Fitting an antibody Fv to a PaREP1 family protein

The binder covers a mostly helical surface of a PaREP1 family protein from Sulfolobaceae. Acidic side chains lie along one stretch, beside a patch of isoleucine, leucine and methionine edged with polar residues.

Target sequence: MLTIFIHIFHKLFWMETALQLARKGKILYALMFLKDYVIENQEKWDDSVESCRELLNAIMSMPSLNDESWRIFVPSITLEEFEKITFRVSECMRY

Starting Fv: VH: EVTLKESGPALVKPTQTLTLTCTFSGFSSSTRRVDAGWIRQPPGKALEWLANINRKDKKYYNPSLKNRLTISKDTSKNQVVLTMTNMDPVDTATYYCARRNRGLRWVWGQGTMVTVSS VL: DIQMTQSPSSLSASVGDRVTITCLASEDIYHLLAWYQQKPGKAPKLLIYAADRLDSGVPSRFSGSGSGTDYTLTISSLQPEDFATYYCQQLQSRPYTFGGGTKVEIK

The two are predicted to dock like this:
């Protein structure tokens, strides 16, 4: 019981942080925050579902913050698309 | 803080079935919703992944050994069990269990040496 | 199955040398790669996860890089305690295969 509450709370906190960055127009930082969250919580990822595996591969393919390509990268996703991605991530990370 | 310990026979005769048990202990030692697996290493040779059981208890096996392997969880004992049939001297190796920890990290047991000889 | 080709299989180096070890995957593994250090009689120790992230307590002289199918472990200044065998492992697709290993020996 306690472990489930800690997982849900931590997930909601990280996702809200990413959404707030995106809403402030910091889409690049929101994407990097989402990638970090996925990497550091990948043990909870449902890799038996094909759509979740495809989403993981897409997220892992994003450049890192210390990559020179981020200096010239212009995010092509909208806030609405980012919010949909965040929801899909939450569905793939289940207790 | 979770600790893994392999247990099983040190010596097995050819054609016998090997059963190895990985016991989880320490904080958060439950095997429920845990991605875990088994790896072996023949003396002086590379690591070889054998079997894996994921968070939803789906089982995966090394295709070259798939007919000889069975992996399962015993949640009541916090254990992950590997069974390997028809043992042969070439199967002599150190056998490790491992579980996925936070992120892409894996925690390994100390390993148990299994010798297959007459 | 994804096959991992690790090179070199062995190398000799001196304390202070820069060492580079590579792994080639038979298909894209999307940074889902770990590097391990193994000393005789011991279980492998995780060094790098997600291709370029250091595990807690790993010295900063270790670094990981790469993308797609090509990945590299670098030791910037080899220390006496770094003589060991190193393995990569892909975590993209089961079975989670390992490279053949690289034995780093004292010159």
């Amino acid at each position: 019981m306690l472990t489930i509450f800690i997982h849900i709370f931590h997930k909601l906190f990280w996702m809200e942080t990413a959404l707030q960055l995106a809403r402030k127009g910091k889409i690049l930082y929101a994407l990097m925050f989402l990638k970090d969250y996925v990497i550091e919580n990948q043990e909870k990822w449902d890799d038996s579902v094909e759509s979740c595996r495809e989403l993981l591969n897409a997220i892992m393919s994003m450049p890192s913050l210390n990559d020179e390509s981020w200096r010239i990268f212009v995010p092509s996703i909208t806030l609405e698309e980012f919010e949909k991605i965040t929801f899909r991530v939450s569905e793939c990370m289940r207790y | 803080e979770v600790t893994l310990k392999e247990s099983g026979p040190a010596l097995v005769k050819p054609t016998q079935t090997l059963t190895l048990t990985c016991t989880f202990s320490g904080f958060s030692s439950s095997t429920r919703r845990v991605d875990a697996g088994w790896i072996r290493q023949p003396p002086g040779k590379a690591l070889e992944w054998l079997a894996n059981i994921n968070r939803k208890d789906k089982k995966y096996y090394n295709p070259s050994l798939k007919n000889r392997l069975t992996i399962s969880k015993d949640t009541s004992k916090n254990q992950v069990v590997l069974t390997m049939t028809n043992m042969d001297p070439v199967d002599t190796a150190t056998y490790y269990c491992a579980r996925r920890n936070r992120g892409l990290r894996w925690v390994w047991g100390q390993g148990t040496m299994v010798t297959v000889s007459s | 199955d994804i096959q991992m080709t690790q090179s070199p299989s062995s190398l000799s180096a001196s304390v202070g040398d820069r060492v580079t070890i590579t792994c080639l995957a038979s298909e894209d593994i999307y940074h889902l790669l770990a590097w391990y250090q193994q000393k005789p009689g011991k279980a492998p120790k995780l060094l790098i996860y997600a291709a370029d992230r250091l595990d807690s307590g790993v010295p900063s002289r270790f670094s990981g890089s790469g993308s797609g199918t090509d990945y590299t472990l670098t030791i910037s200044s080899l220390q006496p305690e770094d003589f060991a065998t190193y393995y990569c492992q892909q975590l993209q697709s089961r079975p989670y295969t390992f490279g053949g290993g690289t034995k780093v020996e004292i010159k």

Binder residues carry HC (heavy chain) or LC (light chain), and all others belong to the target. Numbering is sequential along each chain. All structures and outcomes are model predictions, so experiments might show something different. Each trial mutates the parent, the best design so far.

1. What follows from changing HC arginine 33 to aspartate, LC tyrosine 30 to histidine and LC arginine 53 to phenylalanine? The old residues rest against Tyr95, Asn57 and Ile39 respectively, and LC Arg53 forms salt bridges with Asp36 and Glu40. The variant is a far poorer predicted binder, with no reliable placement. Removing two positive charges near an acidic surface is a plausible cause.

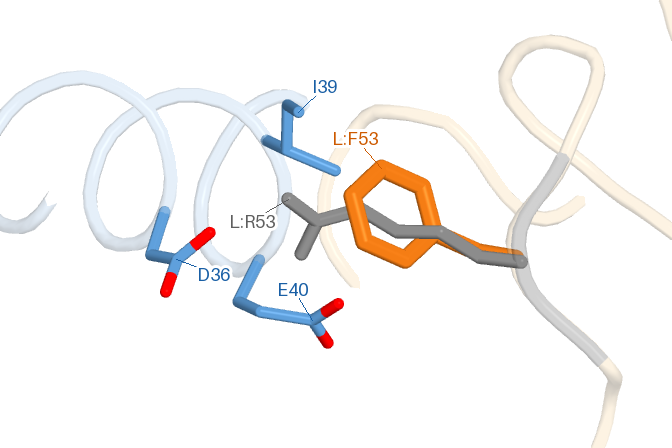
LC arginine 53 to phenylalanine is overlaid on the parent's pose, with the old side chain gray, the new one orange, and target Asp36, Ile39 and Glu40 blue. In every panel, a dashed line is a polar contact in that particular model; a bond that most other predictions lack is treated as absent in the text.

2. How does the parent respond to HC arginine 33 to histidine, HC glycine 103 to glutamate and LC tyrosine 96 to asparagine? The arginine lies against Tyr95, the glycine's backbone hydrogen-bonds to Glu43, and the tyrosine grazes Asp47. This design comes out far behind in the prediction. Its position is uncertain, but Glu40 and Glu43 could repel the added glutamate.

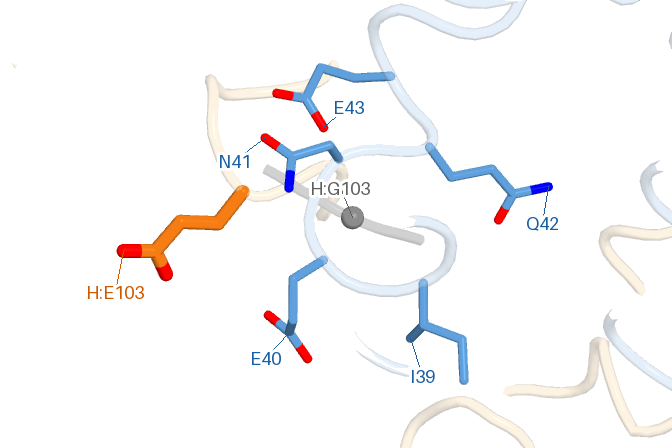
HC glycine 103 to glutamate is overlaid on the parent's pose near Glu40 and Glu43.

3. What about HC asparagine 54 to tyrosine, HC asparagine 101 to phenylalanine and HC leucine 104 to serine? The first brushes Asp47 and Ser48, the second brushes Glu43, and the leucine leans on Gln42. The result is a much poorer predicted binder without a dependable pose. The rings may crowd a polar region, while serine offers little packing surface.

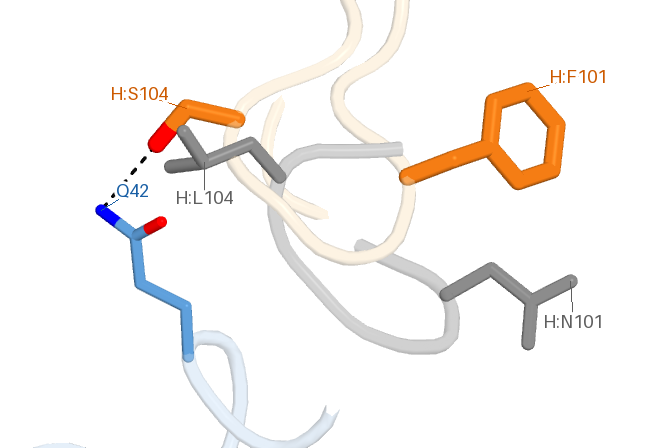
HC leucine 104 to serine and HC asparagine 101 to phenylalanine appear with Gln42.

4. Where do HC asparagine 101 to histidine and HC glycine 103 to isoleucine lead? Both old residues meet Glu43, the asparagine lightly and the glycine through a backbone hydrogen bond. The pair comes out far behind in the prediction, and no clear arrangement emerges. Branched isoleucine may resist a loop shape that glycine adopts easily.

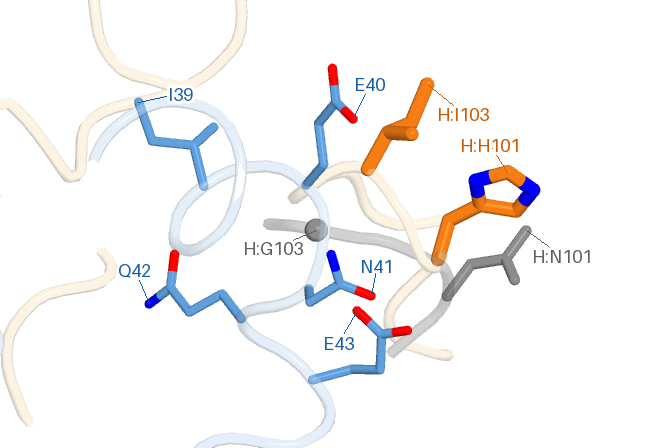
HC glycine 103 to isoleucine and HC asparagine 101 to histidine appear beside Ile39 through Glu43.

5. What happens with HC arginine 55 to aspartate and LC arginine 53 to asparagine? HC Arg55 hydrogen-bonds to the backbones of target Glu43 and Arg94, while LC Arg53 pairs with Asp36 and Glu40. A far poorer predicted binder results, and it cannot be placed with confidence. As in trial 1, two arginines go and an acid arrives, which probably suits this acidic surface badly.

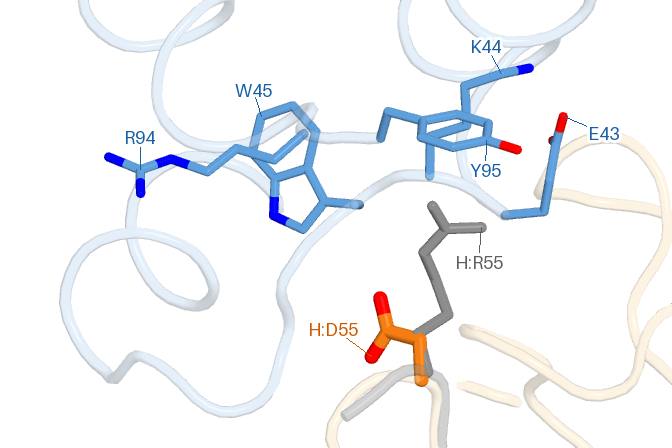
HC arginine 55 to aspartate is overlaid on the parent's pose near target Glu43 and Arg94.

6. How do HC leucine 104 to methionine and LC tyrosine 30 to histidine fare? The leucine sits against Gln42 and the tyrosine against Asn57. This variant is a better predicted binder and becomes the parent. Both contacts persist, and LC His30 adds a hydrogen bond to Ser61. Its compact polar ring may suit this edge, although the methionine could also contribute.

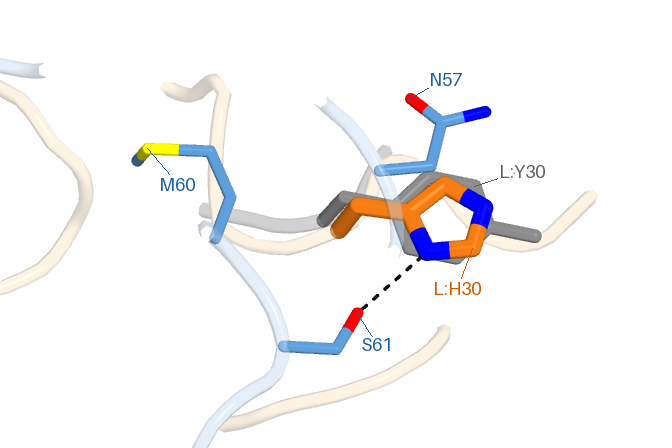
LC tyrosine 30 to histidine appears with Asn57, Met60 and Ser61.

7. What comes of HC lysine 56 to asparagine, LC histidine 31 to lysine and LC alanine 50 to valine? HC Lys56 forms a salt bridge with Asp46, the histidine skims Met60, and the alanine nestles against Ile39. In the prediction, the variant comes out far behind. It docks differently: LC Lys31 pairs with Glu91, both new LC residues meet Phe87, and HC Asn56 has no lasting partner. A lost salt bridge or crowding at Ile39 may disfavor the original site.

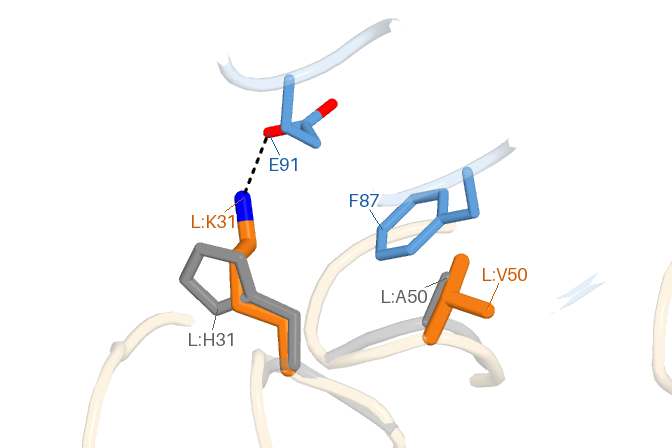
LC histidine 31 to lysine and LC alanine 50 to valine appear near Phe87 and Glu91, with the parent overlaid on the new pose.

8. What is the effect of LC histidine 31 to asparagine with LC leucine 32 to phenylalanine? Both old residues touch Met60, the histidine only faintly. The design is a much poorer predicted binder. The Fv shifts, LC Phe32 meets target Arg53, and LC Asn31 holds no consistent contact. Salt bridges to Asp46 and Glu40 and packing against Lys44 disappear, which likely outweighs anything the ring adds.

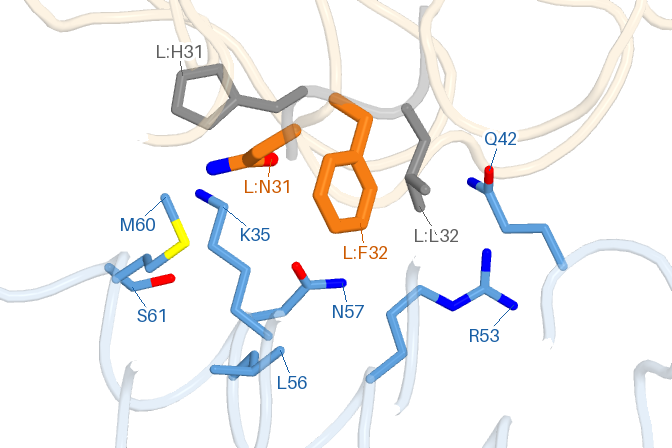
LC leucine 32 to phenylalanine and LC histidine 31 to asparagine appear with target Arg53, Leu56 and Met60.

9. What do HC arginine 33 to lysine, LC histidine 30 to tyrosine and LC tyrosine 96 to threonine do? The arginine hydrogen-bonds to the Tyr95 backbone, the histidine engages Asn57 and Ser61, and LC Tyr96 grazes Asp47. They come out far behind in the prediction, leaving the pose unresolved. Giving up the Ser61 bond may contribute, but the starting design docks with LC Tyr30, so the other mutations probably matter.

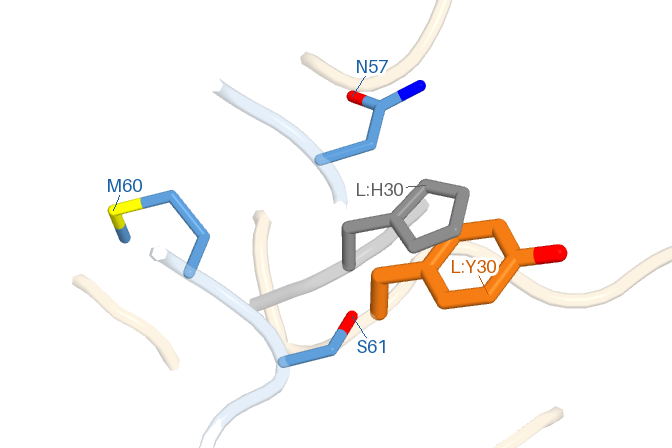
LC histidine 30 to tyrosine is overlaid on the parent's pose near Asn57 and Ser61.

10. What results from LC histidine 31 to asparagine, LC leucine 32 to phenylalanine and LC tyrosine 96 to tryptophan? The first two touch Met60, and the tyrosine only just reaches Asp47. This combination comes out ahead in the prediction and becomes the parent. LC Asn31 hydrogen-bonds to the Met60 backbone, LC Phe32 settles against Gln42, Leu56 and Met60, and HC Met104 also reaches Met60. Salt bridges to Asp46 and Asp47 go, and LC Arg53 leaves Ile39 and nears the like-charged Lys35. Only LC Trp96 separates this design from trial 8, so it makes the difference despite having no stable target contact. It may act indirectly, by shaping the loops or the pairing of the chains.

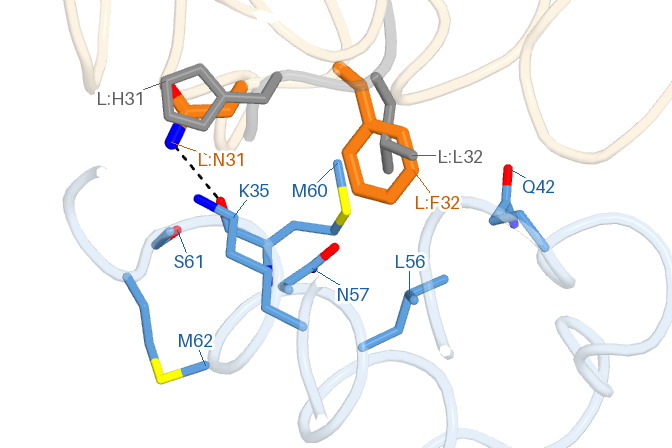
LC leucine 32 to phenylalanine and LC histidine 31 to asparagine appear with Gln42, Leu56 and Met60.

11. How does the parent take HC arginine 100 to glycine, HC glycine 103 to asparagine and LC phenylalanine 32 to glycine? Both HC residues contact Glu43, and the ring covers Gln42, Leu56 and Met60. The variant is a far poorer predicted binder with no settled position. Stripping away two large side chains probably removes packing and loosens the loops.

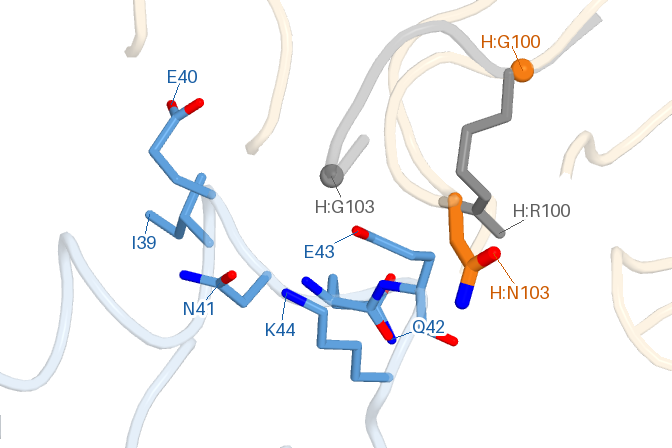
HC glycine 103 to asparagine and HC arginine 100 to glycine are overlaid on the parent's pose near Glu40 and Glu43.

12. What about HC arginine 33 to tyrosine with HC aspartate 35 to asparagine? These make only glancing contact with Tyr95 and Glu43 respectively. The pair comes out behind in the prediction. Neither new residue holds the target steadily. HC Gly103 gains a backbone hydrogen bond with Glu40, but HC Arg55 loses its bond to target Arg94 and LC Phe32 leaves Gln42, suggesting an indirect cost.

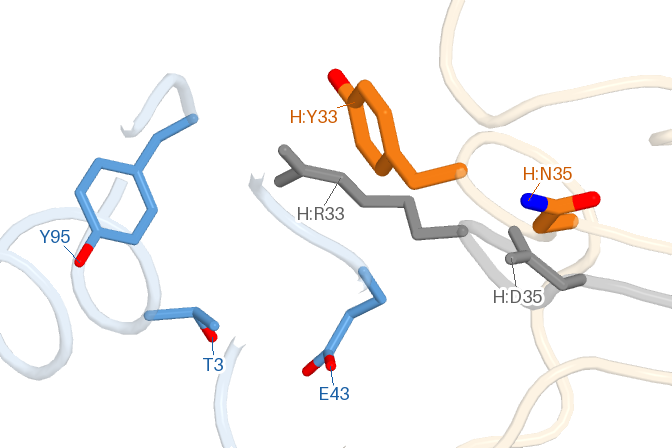
HC arginine 33 to tyrosine and HC aspartate 35 to asparagine appear with Thr3, Glu43 and Tyr95.

13. Where do HC aspartate 35 to phenylalanine and LC histidine 30 to glutamine leave the design? The aspartate brushes Glu43, while the histidine rests on Asn57 and bonds to Ser61. It comes out far behind in the prediction, with no trustworthy pose. Phenylalanine may crowd neighboring loops, and flexible glutamine may not reproduce the histidine's fit.

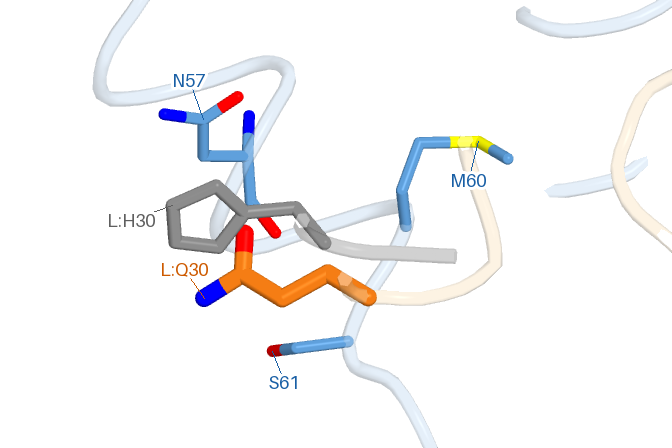
LC histidine 30 to glutamine appears with Asn57, Met60 and Ser61.

14. What follows from LC histidine 30 to tyrosine, LC phenylalanine 32 to leucine and LC arginine 53 to isoleucine? The histidine bonds to Ser61, the phenylalanine covers the Met60 patch, and the arginine pairs with Asp36 near Lys35. This is a much poorer predicted binder whose placement is unclear. Any relief of repulsion from Lys35 seems too small to repay the loss of these side chains.

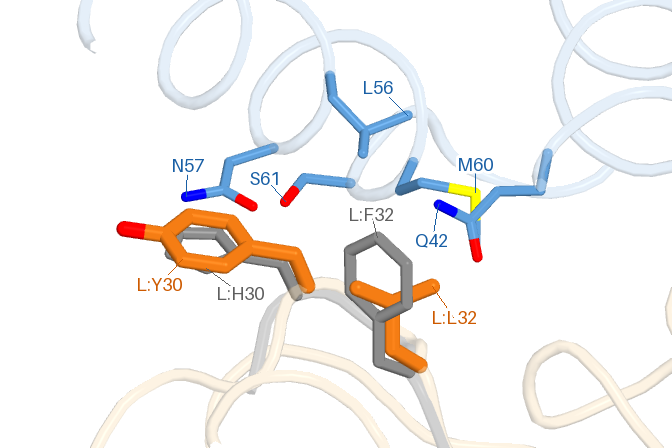
LC phenylalanine 32 to leucine and LC histidine 30 to tyrosine are overlaid on the parent's pose near Leu56, Met60 and Ser61.

15. How do HC glycine 103 to tyrosine, LC aspartate 52 to arginine and LC glutamine 92 to serine fare? The glycine bonds to Glu43, the aspartate skims Ser64, and the glutamine hydrogen-bonds to Asn57. Together they come out far behind in the prediction, and no convincing complex forms. Tyrosine may distort the HC loop, and serine may be too short to reach Asn57.

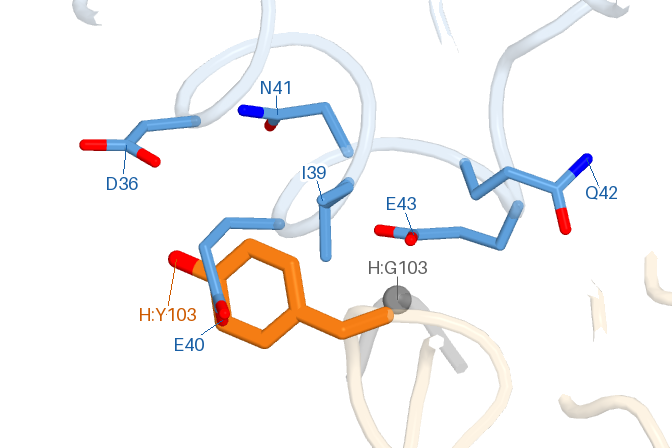
HC glycine 103 to tyrosine is overlaid on the parent's pose near Ile39, Glu40 and Glu43.

16. What happens with HC aspartate 35 to glutamate, HC arginine 55 to threonine and HC arginine 100 to leucine? All three border Glu43, and HC Arg55 also contacts target Lys44 and Arg94. The outcome is a far poorer predicted binder, lacking a reliable pose. Removing two positive neighbors while lengthening an acid probably makes this region inhospitable to Glu43.

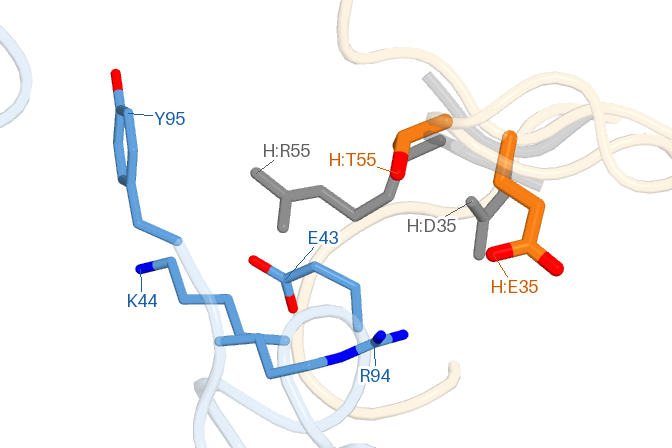
HC arginine 55 to threonine and HC aspartate 35 to glutamate are overlaid on the parent's pose near target Glu43, Lys44 and Arg94.

17. What is the effect of LC asparagine 31 to glutamine with LC phenylalanine 32 to valine? The asparagine bonds to the Met60 backbone, and the ring spans Gln42, Leu56 and Met60. The design comes out far behind in the prediction. LC Gln31 bonds to Lys35 instead, and LC Val32 reaches only Met60. LC Tyr49 gains packing against Glu40, apparently too little to offset the reduced coverage.

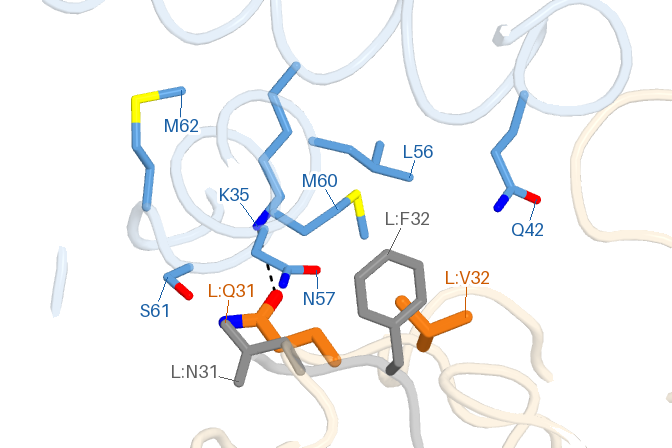
LC asparagine 31 to glutamine and LC phenylalanine 32 to valine appear with Lys35, Gln42, Leu56 and Met60.

18. What comes of HC glycine 103 to arginine and LC phenylalanine 32 to methionine? The glycine's backbone bonds to Glu43, and the ring lies across Gln42, Leu56 and Met60. The variant is a poorer predicted binder. HC Arg103 merely grazes Glu40, LC Met32 keeps only Leu56 and Met60, and HC Met104 loses its packing. HC Arg55 trades its bond to target Arg94 for a salt bridge with Glu43. Favorable charge may explain why a large residue at HC 103 still permits docking, though with a looser fit.

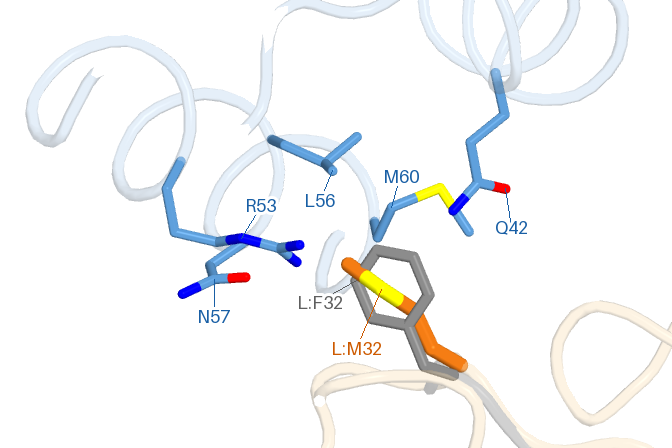
LC phenylalanine 32 to methionine appears with Gln42, Leu56 and Met60.

The best design overall comes from trial 10. It carries HC Met104 and LC His30, LC Asn31, LC Phe32 and LC Trp96. It is a far better predicted binder than the start, and its modelled interface is moderately confident.

Final Fv: VH: EVTLKESGPALVKPTQTLTLTCTFSGFSSSTRRVDAGWIRQPPGKALEWLANINRKDKKYYNPSLKNRLTISKDTSKNQVVLTMTNMDPVDTATYYCARRNRGMRWVWGQGTMVTVSS VL: DIQMTQSPSSLSASVGDRVTITCLASEDIHNFLAWYQQKPGKAPKLLIYAADRLDSGVPSRFSGSGSGTDYTLTISSLQPEDFATYYCQQLQSRPWTFGGGTKVEIK

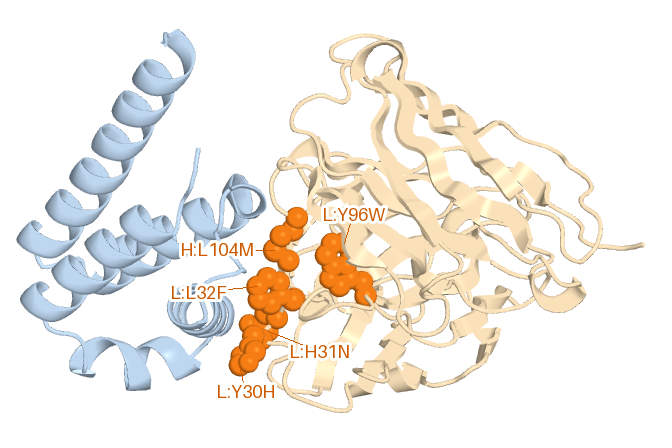
The final complex shows the target in pale blue and the binder in pale orange, with side chains that differ from the start as orange spheres.

Along the acidic stretch, the predictions favor positive charge: HC Arg55 and HC Arg100 at Glu43, HC Arg102 and HC Arg105 at Glu40, and LC Arg53 at Asp36. They also favor glycine at HC 103, bonding to Glu43 through its backbone, and LC Tyr49 and small LC Ala50 against Ile39.

Around Met60, they favor broad packing from aromatic LC Phe32 and flexible HC Met104, bordered by hydrogen bonds from LC His30, LC Asn31 and LC Gln92. The LC Asn31 and LC Phe32 pair comes out ahead only when LC Trp96 accompanies it.

The predictions argue against removing the interface arginines, adding acids near Glu43, replacing HC Gly103 or shrinking LC Phe32. Because every trial combines mutations, most of these single-position preferences remain inferences.